A nanobody against ATPase P from Desulfarculaceae

The most distinctive residue of this site is a leucine on a target helix, a greasy side chain that aromatic residues of the binder can cover. The target is ATPase P from a member of the Desulfarculaceae, and the sequence shown may be one domain of the protein. The binder is a nanobody. Everything here, structures and outcomes alike, is computed; no assay stands behind it.

Target sequence: MPLVVEVPGWRRLELGHLVLDLNGTLALDGALISGVDALVRSLGERLACHLVTADTFGTAKDLFGPSVRVARITSGREGEQKRDIVEALGAQGVVALGNGANDALMLAAAALGIAVLGPEGAAPAALTAADVVCAGPLEALGLLTNPDRLRATLRR
Starting nanobody: QVQLQESGGGLVQPGGSLRLSCAASGSISSIDFMGWYRQAPGKQREPVAISLRKGRTVYAEPVKGRFTISRDNAQNKVYLQMNSLKPEDTAVYYCWLVDKALETQSWGQGTQVTVSS

This is the structural model for those sequences.
């Protein structure tokens, strides 16, 4: 069932897909941030979760197990590839999380774009494209597990 | 080139208060975000409080209710009021700025805050 949130003064969100950037957003220095895996698994009960990554070493699926689909991208024009994945899933049903400059297009395209601050900040393009800015990935994922909190953050 | 100058750090006892100030100067077109990060010894730098567009703010969980960010857009300044300070707030606090029109983010040199008896 989609996650449905009516946001006064803005829009009605009917989210079926969660698109996740890995490095800089969910992982730091090659390691998944503590607590992220549990929240993503929980959200996978309601949303189809997609990890967008180059996955150079073929290990991305091991981070979350079978509940998360890996959407592999190649070097070169990564931002456009991430946007194309969001569009192929039906952008109006997508929430996307990102941090870098190559996330800006997908954050803008998704029905809900969330920029995640990391130790080195976040790319200005990603911050500009996002609907919401969060201090870390646990806060960002927590908005999706607590729809009343999401509504309060976004209401106009 | 944007220059960020922090001030207001120092030594304070647990339960005390400090107010940090940061002034931005130099080549500035438009500032979308200003705020504060901190870095404790042996830890990665982390966001503390960020002033976003239209008066919106983001706070890290450990500081919610104790710290308040405020912003003077006319003078390109940001302030962090830190109340009920704890030893775990000990860190170098860095001013952080994003200029959307220039597509840049900039960092100050940092100011030390030490909370100890």
């Amino acid at each position: 069932m989609p996650l449905v949130v009516e946001v006064p003064g803005w829009r009605r969100l009917e989210l079926g897909h969660l698109v996740l950037d890995l490095n800089g957003t969910l992982a730091l220095d090659g390691a998944l941030i503590s607590g992220v895996d549990a929240l993503v698994r929980s959200l996978g009960e309601r949303l189809a979760c997609h990890l967008v990554t180059a996955d150079t070493f073929g290990t991305a699926k091991d981070l979350f197990g079978p509940s998360v689909r890996v959407a592999r991208i190649t070097s070169g024009r990564e931002g456009e590839q991430k946007r194309d994945i969001v569009e192929a899933l039906g952008a109006q049903g997508v929430v996307a999380l990102g941090n870098g400059a190559n996330d800006a297009l997908m954050l803008a395209a998704a029905a809900l774009g969330i920029a995640v601050l990391g130790p080195e900040g976040a790319a200005p393009a990603a911050l500009t494209a996002a609907d919401v800015v969060c201090a870390g990935p646990l806060e960002a994922l927590g908005l999706l597990t607590n729809p009343d909190r999401l509504r309060a953050t976004l209401r106009r | 080139q944007v220059q960020l100058q922090e001030s207001g750090g120092g030594l304070v006892q647990p339960g005390g208060s400090l107010r940090l100030s940061c002034a931005a100067s130099g080549s500035i077109s438009s500032i979308d975000f200003m705020g504060w990060y901190r870095q404790a010894p042996g830890k990665q730098r982390e966001p503390v409080a960020i002033s976003l567009r239209k008066g919106r703010t983001v706070y890290a969980e450990p500081v919610k209710g104790r710290f308040t960010i405020s912003r003077d857009n006319a003078q390109n300044k940001v302030y962090l009021q830190m109340n009920s300070l704890k030893p775990e707030d000990t860190a170098v606090y860095y001013c952080w700025l994003v200029d959307k029109a220039l597509e840049t983010q900039s960092w100050g040199q940092g100011t030390q805050v030490t909370v100890s008896s």

Numbering is sequential along each chain, not an antibody scheme. The leucine is target Leu127. In the starting model, the binder's Phe33 in CDR1 and Trp96 in CDR3 both pack against it, and Trp96 also reaches target Leu117. Val98 and Lys100, further along CDR3, lie against target Pro124 and Thr128. Around this nonpolar center runs a more polar rim. The side chains of binder Tyr37, Arg45 and Gln105 hydrogen-bond to the target backbone at Gly118, Pro119 and Glu120, and Arg45 also forms a salt bridge with Glu120. In CDR2, Leu52 packs on target Val133, while Arg56 hydrogen-bonds to the backbone of Thr153 but sits near Arg156, which has the same charge.

Each variant below carries one mutation and is compared with the current lead, which at first is the starting nanobody.

Variant 1. Val58→Ala, in CDR2. The valine makes light contact with target Val133 and Ala135. The variant comes out behind in the prediction, so valine stays. Alanine keeps only a slight touch on Val133, and Arg45 loses its hydrogen bond to the backbone of Pro119. A likely reason is the smaller nonpolar surface that alanine offers.

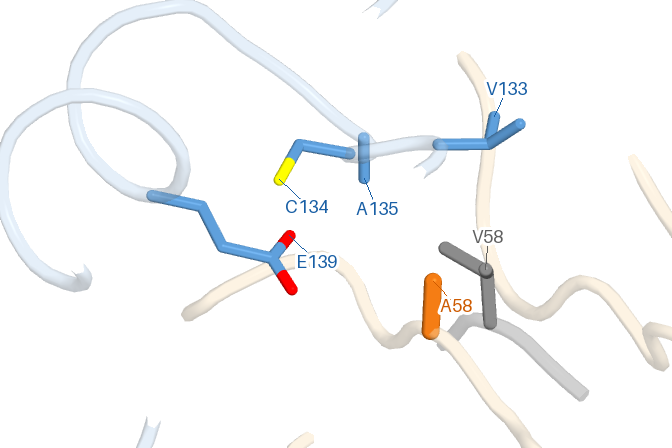
Val58→Ala near target Val133, Cys134, Ala135 and Glu139 (old side chain gray, new one orange, target residues blue). The close-ups each come from a single predicted structure, whose polar contacts are dashed; some don't hold up in repeat predictions, and the text doesn't count them.

Variant 2. Arg53→Tyr, in CDR2. The arginine brushes target Leu127, Thr128 and Ala130. In the prediction the variant comes out level with the current lead, which is kept. The tyrosine shifts its light contact to Ala130 and Asp131, and Tyr37 loses its hydrogen bond to the backbone of Gly118. Since neither side chain holds the target firmly, this position probably matters little.

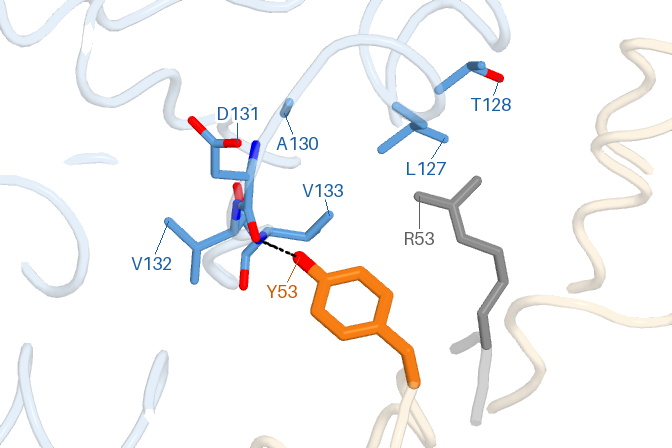
Arg53→Tyr, with target Leu127, Thr128, Ala130, Asp131, Val132 and Val133.

Variant 3. Val98→Asp, in CDR3. The valine packs on target Pro124. This variant comes out far behind in the prediction, and valine remains. The model does not settle on a placement for it, so no new contacts can be read. The likely problem is a negative charge put where a nonpolar side chain had been resting on a proline.

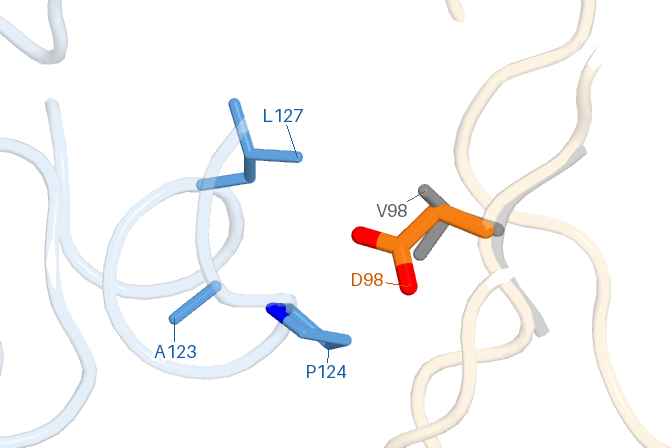
Val98→Asp, the variant laid onto the earlier design's pose, with target Ala123, Pro124 and Leu127.

Variant 4. Glu103→Pro, late in CDR3. The glutamate has only a glancing contact with target Pro124. The prediction puts the variant level with the current lead, which does not change. Proline touches Pro124 just as lightly, and the hydrogen bond from Tyr37 to the backbone of Gly118 is lost. The glutamate's charge seems to have little to do here, as no charged partner is in contact with it.

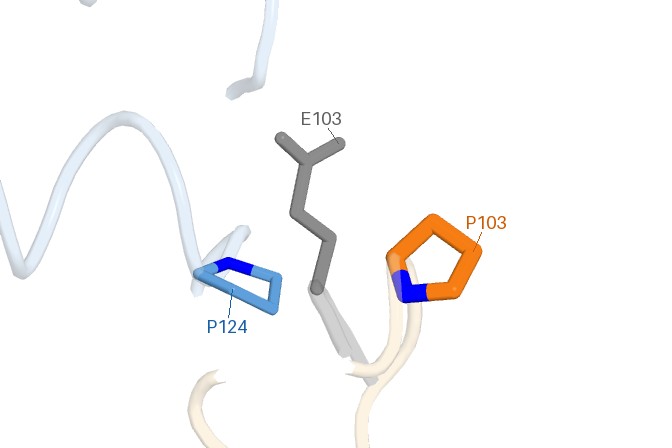
Glu103→Pro beside target Pro124.

Variant 5. Trp96→Phe, in CDR3. The tryptophan packs on target Leu117 and Leu127. Phenylalanine comes out far behind in the prediction, so the tryptophan stays. Again the modelled complex is too uncertain for contacts to be read. Both side chains are aromatic, so the likely loss is one of size: phenylalanine has less surface to cover the leucines.

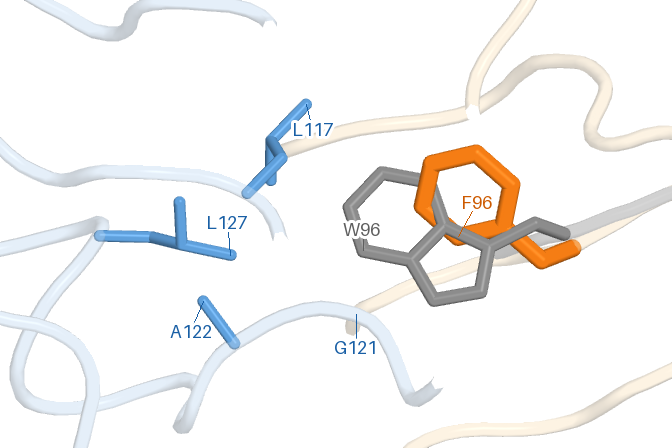
Trp96→Phe, the variant laid onto the earlier design's pose, with target Leu117, Gly121, Ala122 and Leu127.

Variant 6. Ser30→Asp, in CDR1. The serine has no lasting contact with the target. The variant comes out ahead in the prediction and becomes the current lead. The aspartate makes no lasting contact either. Elsewhere, Phe33 now also packs on target Val133, and Val98 on Leu127. These shifts accompany the gain, but nothing in the contacts shows how the aspartate would cause them.

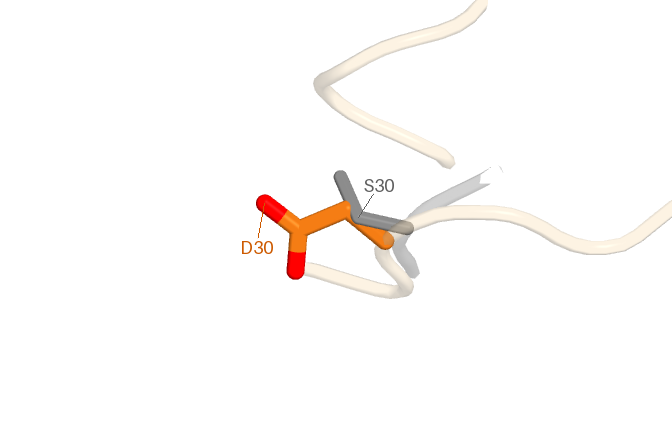
Ser30→Asp, where no target residue is close enough to be drawn.

Variant 7. Lys100→Ala, in CDR3. In the current lead the lysine does no more than skim target Thr128. Ahead again in the prediction, this variant is the new current lead. Alanine keeps the same light touch on Thr128, and Tyr37 now packs on target Pro119. A plausible reading is that the long, charged lysine had no partner here to repay its presence.

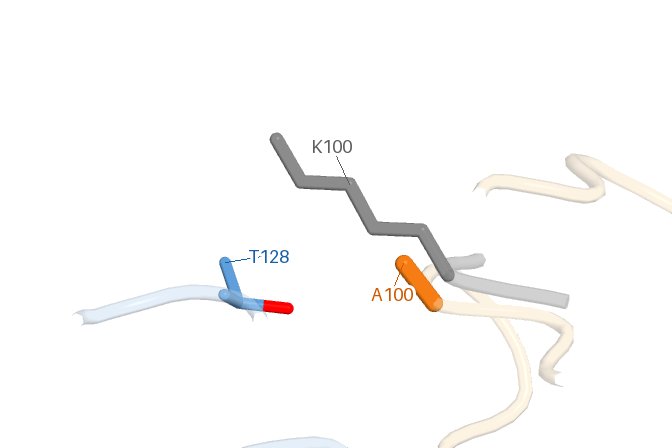
Lys100→Ala beside target Thr128.

Variant 8. Asp32→Gln, in CDR1. The aspartate lightly touches target Thr128. The variant comes out ahead in the prediction and is carried forward as the current lead. The glutamine has no lasting contact with the target. The mutation removes a negative charge, but the contacts do not explain why that should help.

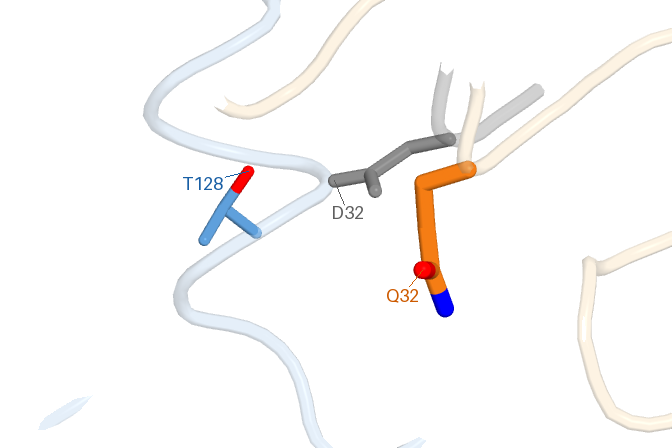
Asp32→Gln, with target Thr128.

Variant 9. Glu103→Gly, at the CDR3 position where proline was tried. The glutamate still only grazes target Pro124. Glycine comes out behind in the prediction, and glutamate is retained. The new residue is also in slight contact with Pro124, and no other contact changes. The contacts therefore leave this result unexplained.

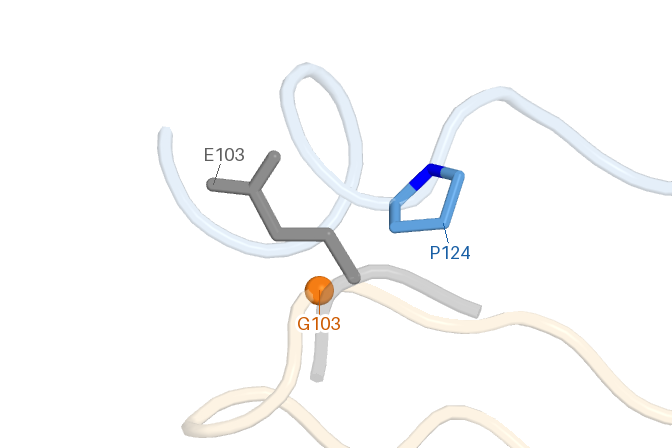
Glu103→Gly beside target Pro124.

Variant 10. Thr104→Trp, in CDR3. The threonine has a slight contact with target Pro124. The variant comes out far behind in the prediction, so threonine stays. Despite its size, the new tryptophan touches Pro124 no more firmly, though Trp96 now packs on target Gly121. The likely trouble is bulk: a large aromatic side chain has been added without finding a surface to cover.

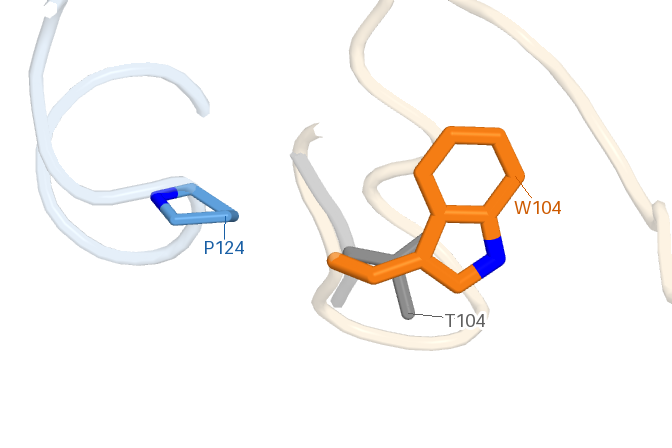
Thr104→Trp beside target Pro124.

Variant 11. Val58→Tyr, in CDR2. The valine now packs on target Ala135. The tyrosine comes out behind in the prediction, and the current lead keeps its valine. The larger side chain packs on both Ala135 and Glu139, and Arg53 gains a hydrogen bond to the backbone of Leu127. Meanwhile Tyr37 gives up its packing on Gly121, and Pro47 its packing on Leu117. Alanine also fell behind here, so a side chain of about valine's size probably suits the spot.

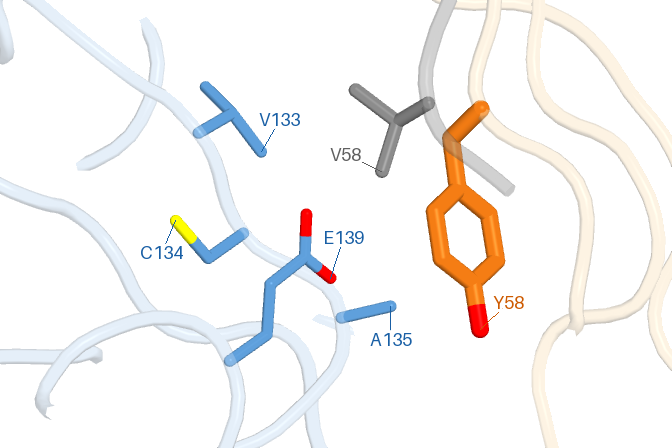
Val58→Tyr, with target Val133, Cys134, Ala135 and Glu139.

Variant 12. Gln105→Ile, near the end of CDR3. The glutamine side chain hydrogen-bonds to the target backbone at Glu120 and Ala122, and also packs on Pro124. In the prediction this variant comes out far behind, and glutamine stays. Isoleucine keeps the packing on Pro124 but cannot form the hydrogen bonds, which is the likeliest cause. Contacts made by Tyr37, Gln44 and Val98 are lost as well.

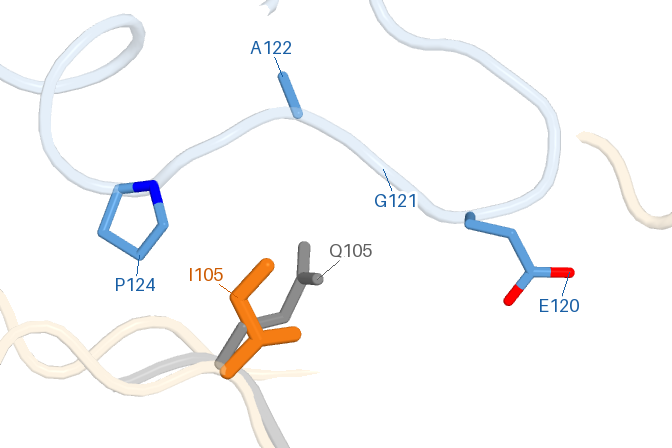
Gln105→Ile, with target Glu120, Gly121, Ala122 and Pro124.

Variant 13. Arg56→Gln, in CDR2. In the current lead the arginine makes only light contact with target Asp131 and Thr153. The variant comes out level in the prediction, and arginine is kept. The glutamine has no lasting contact, and Gln44 loses its hydrogen bond to target Asp29. With so little held at the start, there was probably little to lose.

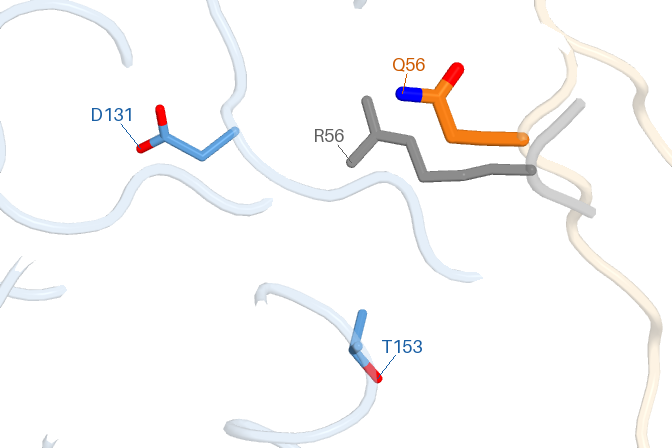
Arg56→Gln, with target Asp131 and Thr153.

Variant 14. Arg56→Tyr, at the same position. The arginine's contacts are again the slight ones with Asp131 and Thr153. This time the variant comes out behind in the prediction, and arginine remains. Tyrosine lightly touches target Thr153, Arg155 and Arg156. Glutamine and tyrosine both remove the positive charge that lies near Arg156, and neither comes out ahead, so that crowding of like charges is probably not a serious fault.

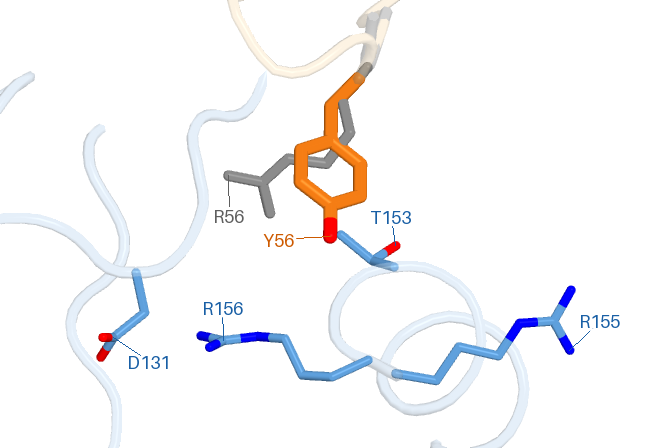
Arg56→Tyr, with target Asp131, Thr153, Arg155 and Arg156.

Variant 15. Val98→Ala, in CDR3. The valine packs on target Pro124 and Leu127. The variant comes out ahead in the prediction and becomes the current lead. Alanine still packs on Pro124 but gives up Leu127. Glu103 now packs on Pro124 and its side chain hydrogen-bonds to the backbone of Ala125, while Arg45 loses its salt bridge with Glu120. Gln44 exchanges its contacts with Asp29 and Pro119 for packing on Leu28. The smaller side chain may let its neighbors settle differently, but with contacts both won and lost, the cause stays open.

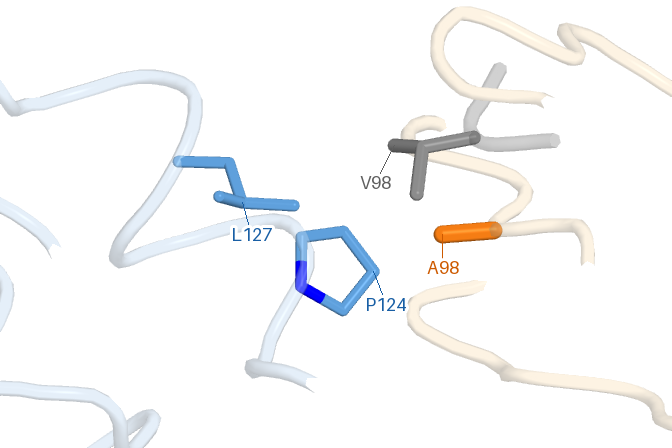
Val98→Ala, with target Pro124 and Leu127.

Variant 16. Glu103→Gly, the mutation of variant 9 on a changed background. The glutamate now packs on target Pro124 and Ala125 and hydrogen-bonds to the backbone of Ala125. The variant comes out level in the prediction, so the current lead stands. Glycine retains only a faint touch on Pro124. The glutamate's newer contacts are apparently worth little overall, and they are unlikely to account for the gain seen with Val98→Ala.

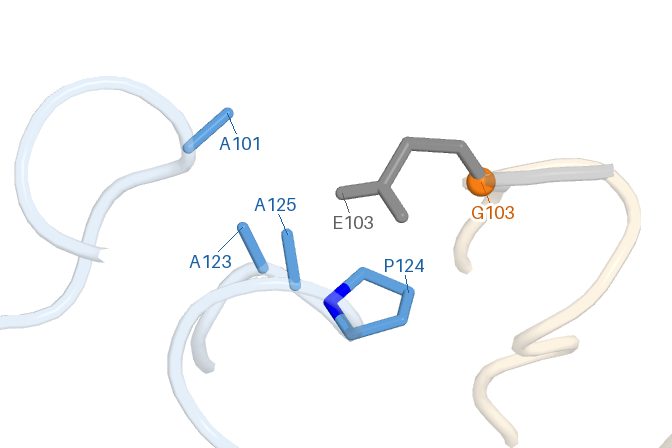
Glu103→Gly, with target Ala101, Ala123, Pro124 and Ala125.

Variant 17. Phe33→Leu, in CDR1. The phenylalanine packs on target Pro124 and Leu127. Leucine comes out far behind in the prediction, and phenylalanine stays. The new side chain still packs on Leu127 but no longer on Pro124, and Ile50 loses its packing on Leu117. Gln44 and Gln105 gain packing, on Pro119 and Pro124, without making up the difference. Leucine is nonpolar too, so the likely loss is the broad aromatic ring.

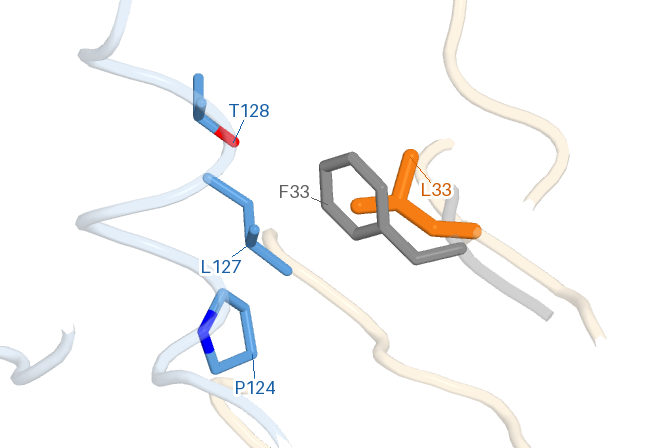
Phe33→Leu, with target Pro124, Leu127 and Thr128.

Variant 18. Trp96→Phe, the mutation of variant 5 on the current lead. The tryptophan packs on target Leu127. Once more the variant comes out far behind in the prediction, and the tryptophan is kept. No trustworthy placement emerges, so its contacts cannot be described. The earlier inference still fits: the smaller aromatic ring covers too little.

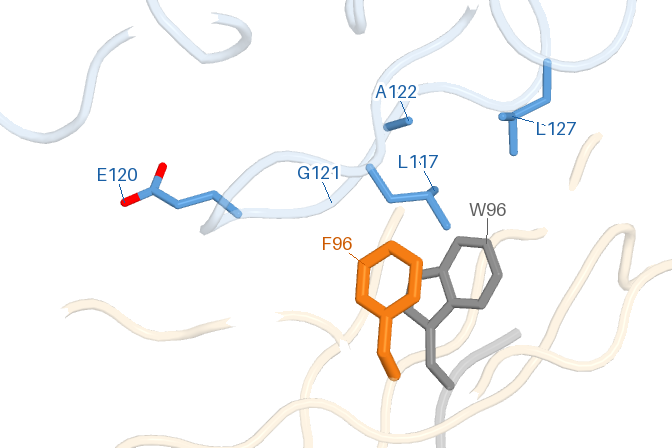
Trp96→Phe, the variant laid onto the earlier design's pose, with target Leu117, Glu120, Gly121, Ala122 and Leu127.

The overall best is the lead that emerged from variant 15. It carries Ser30→Asp, Asp32→Gln, Val98→Ala and Lys100→Ala, and comes out far ahead of the starting nanobody in the prediction.

Final nanobody: QVQLQESGGGLVQPGGSLRLSCAASGSISDIQFMGWYRQAPGKQREPVAISLRKGRTVYAEPVKGRFTISRDNAQNKVYLQMNSLKPEDTAVYYCWLADAALETQSWGQGTQVTVSS

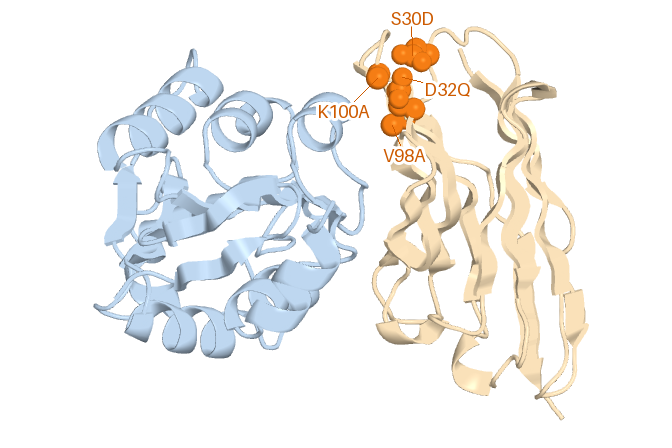
The whole final complex, target pale blue and binder pale orange, with the side chains that differ from the start as orange spheres.

What this target wants from a binder, as far as the predictions go, is a snug aromatic center with a polar edge that reaches the backbone. The center is target Leu127, with Pro124 beside it. The predictions favor tryptophan at position 96 and phenylalanine at 33; a smaller aromatic at the first and a leucine at the second both fall far behind. Position 98, against Pro124, favors a small nonpolar side chain: alanine does better than valine, and aspartate does far worse. Position 58, near Val133 and Ala135, favors valine over both alanine and tyrosine.

At the edge, glutamine at 105 appears valuable for its hydrogen bonds to the target backbone, which a purely greasy replacement gives up. Tyr37, Arg45 and Pro47 also contact the target in the final model, but they were never mutated, so their importance is untested here.

Other positions ask for less. Alanine is favored over lysine at 100, where a long charged side chain finds no partner. Position 53 accepts tyrosine, 56 accepts glutamine but not tyrosine, and 103 accepts proline, with a mixed result for glycine. Aspartate at 30 and glutamine at 32 are favored, though the contacts do not say why. The changes to avoid are a charge against Pro124, a bulky aromatic at 104, and any trimming of the aromatic pair over Leu127.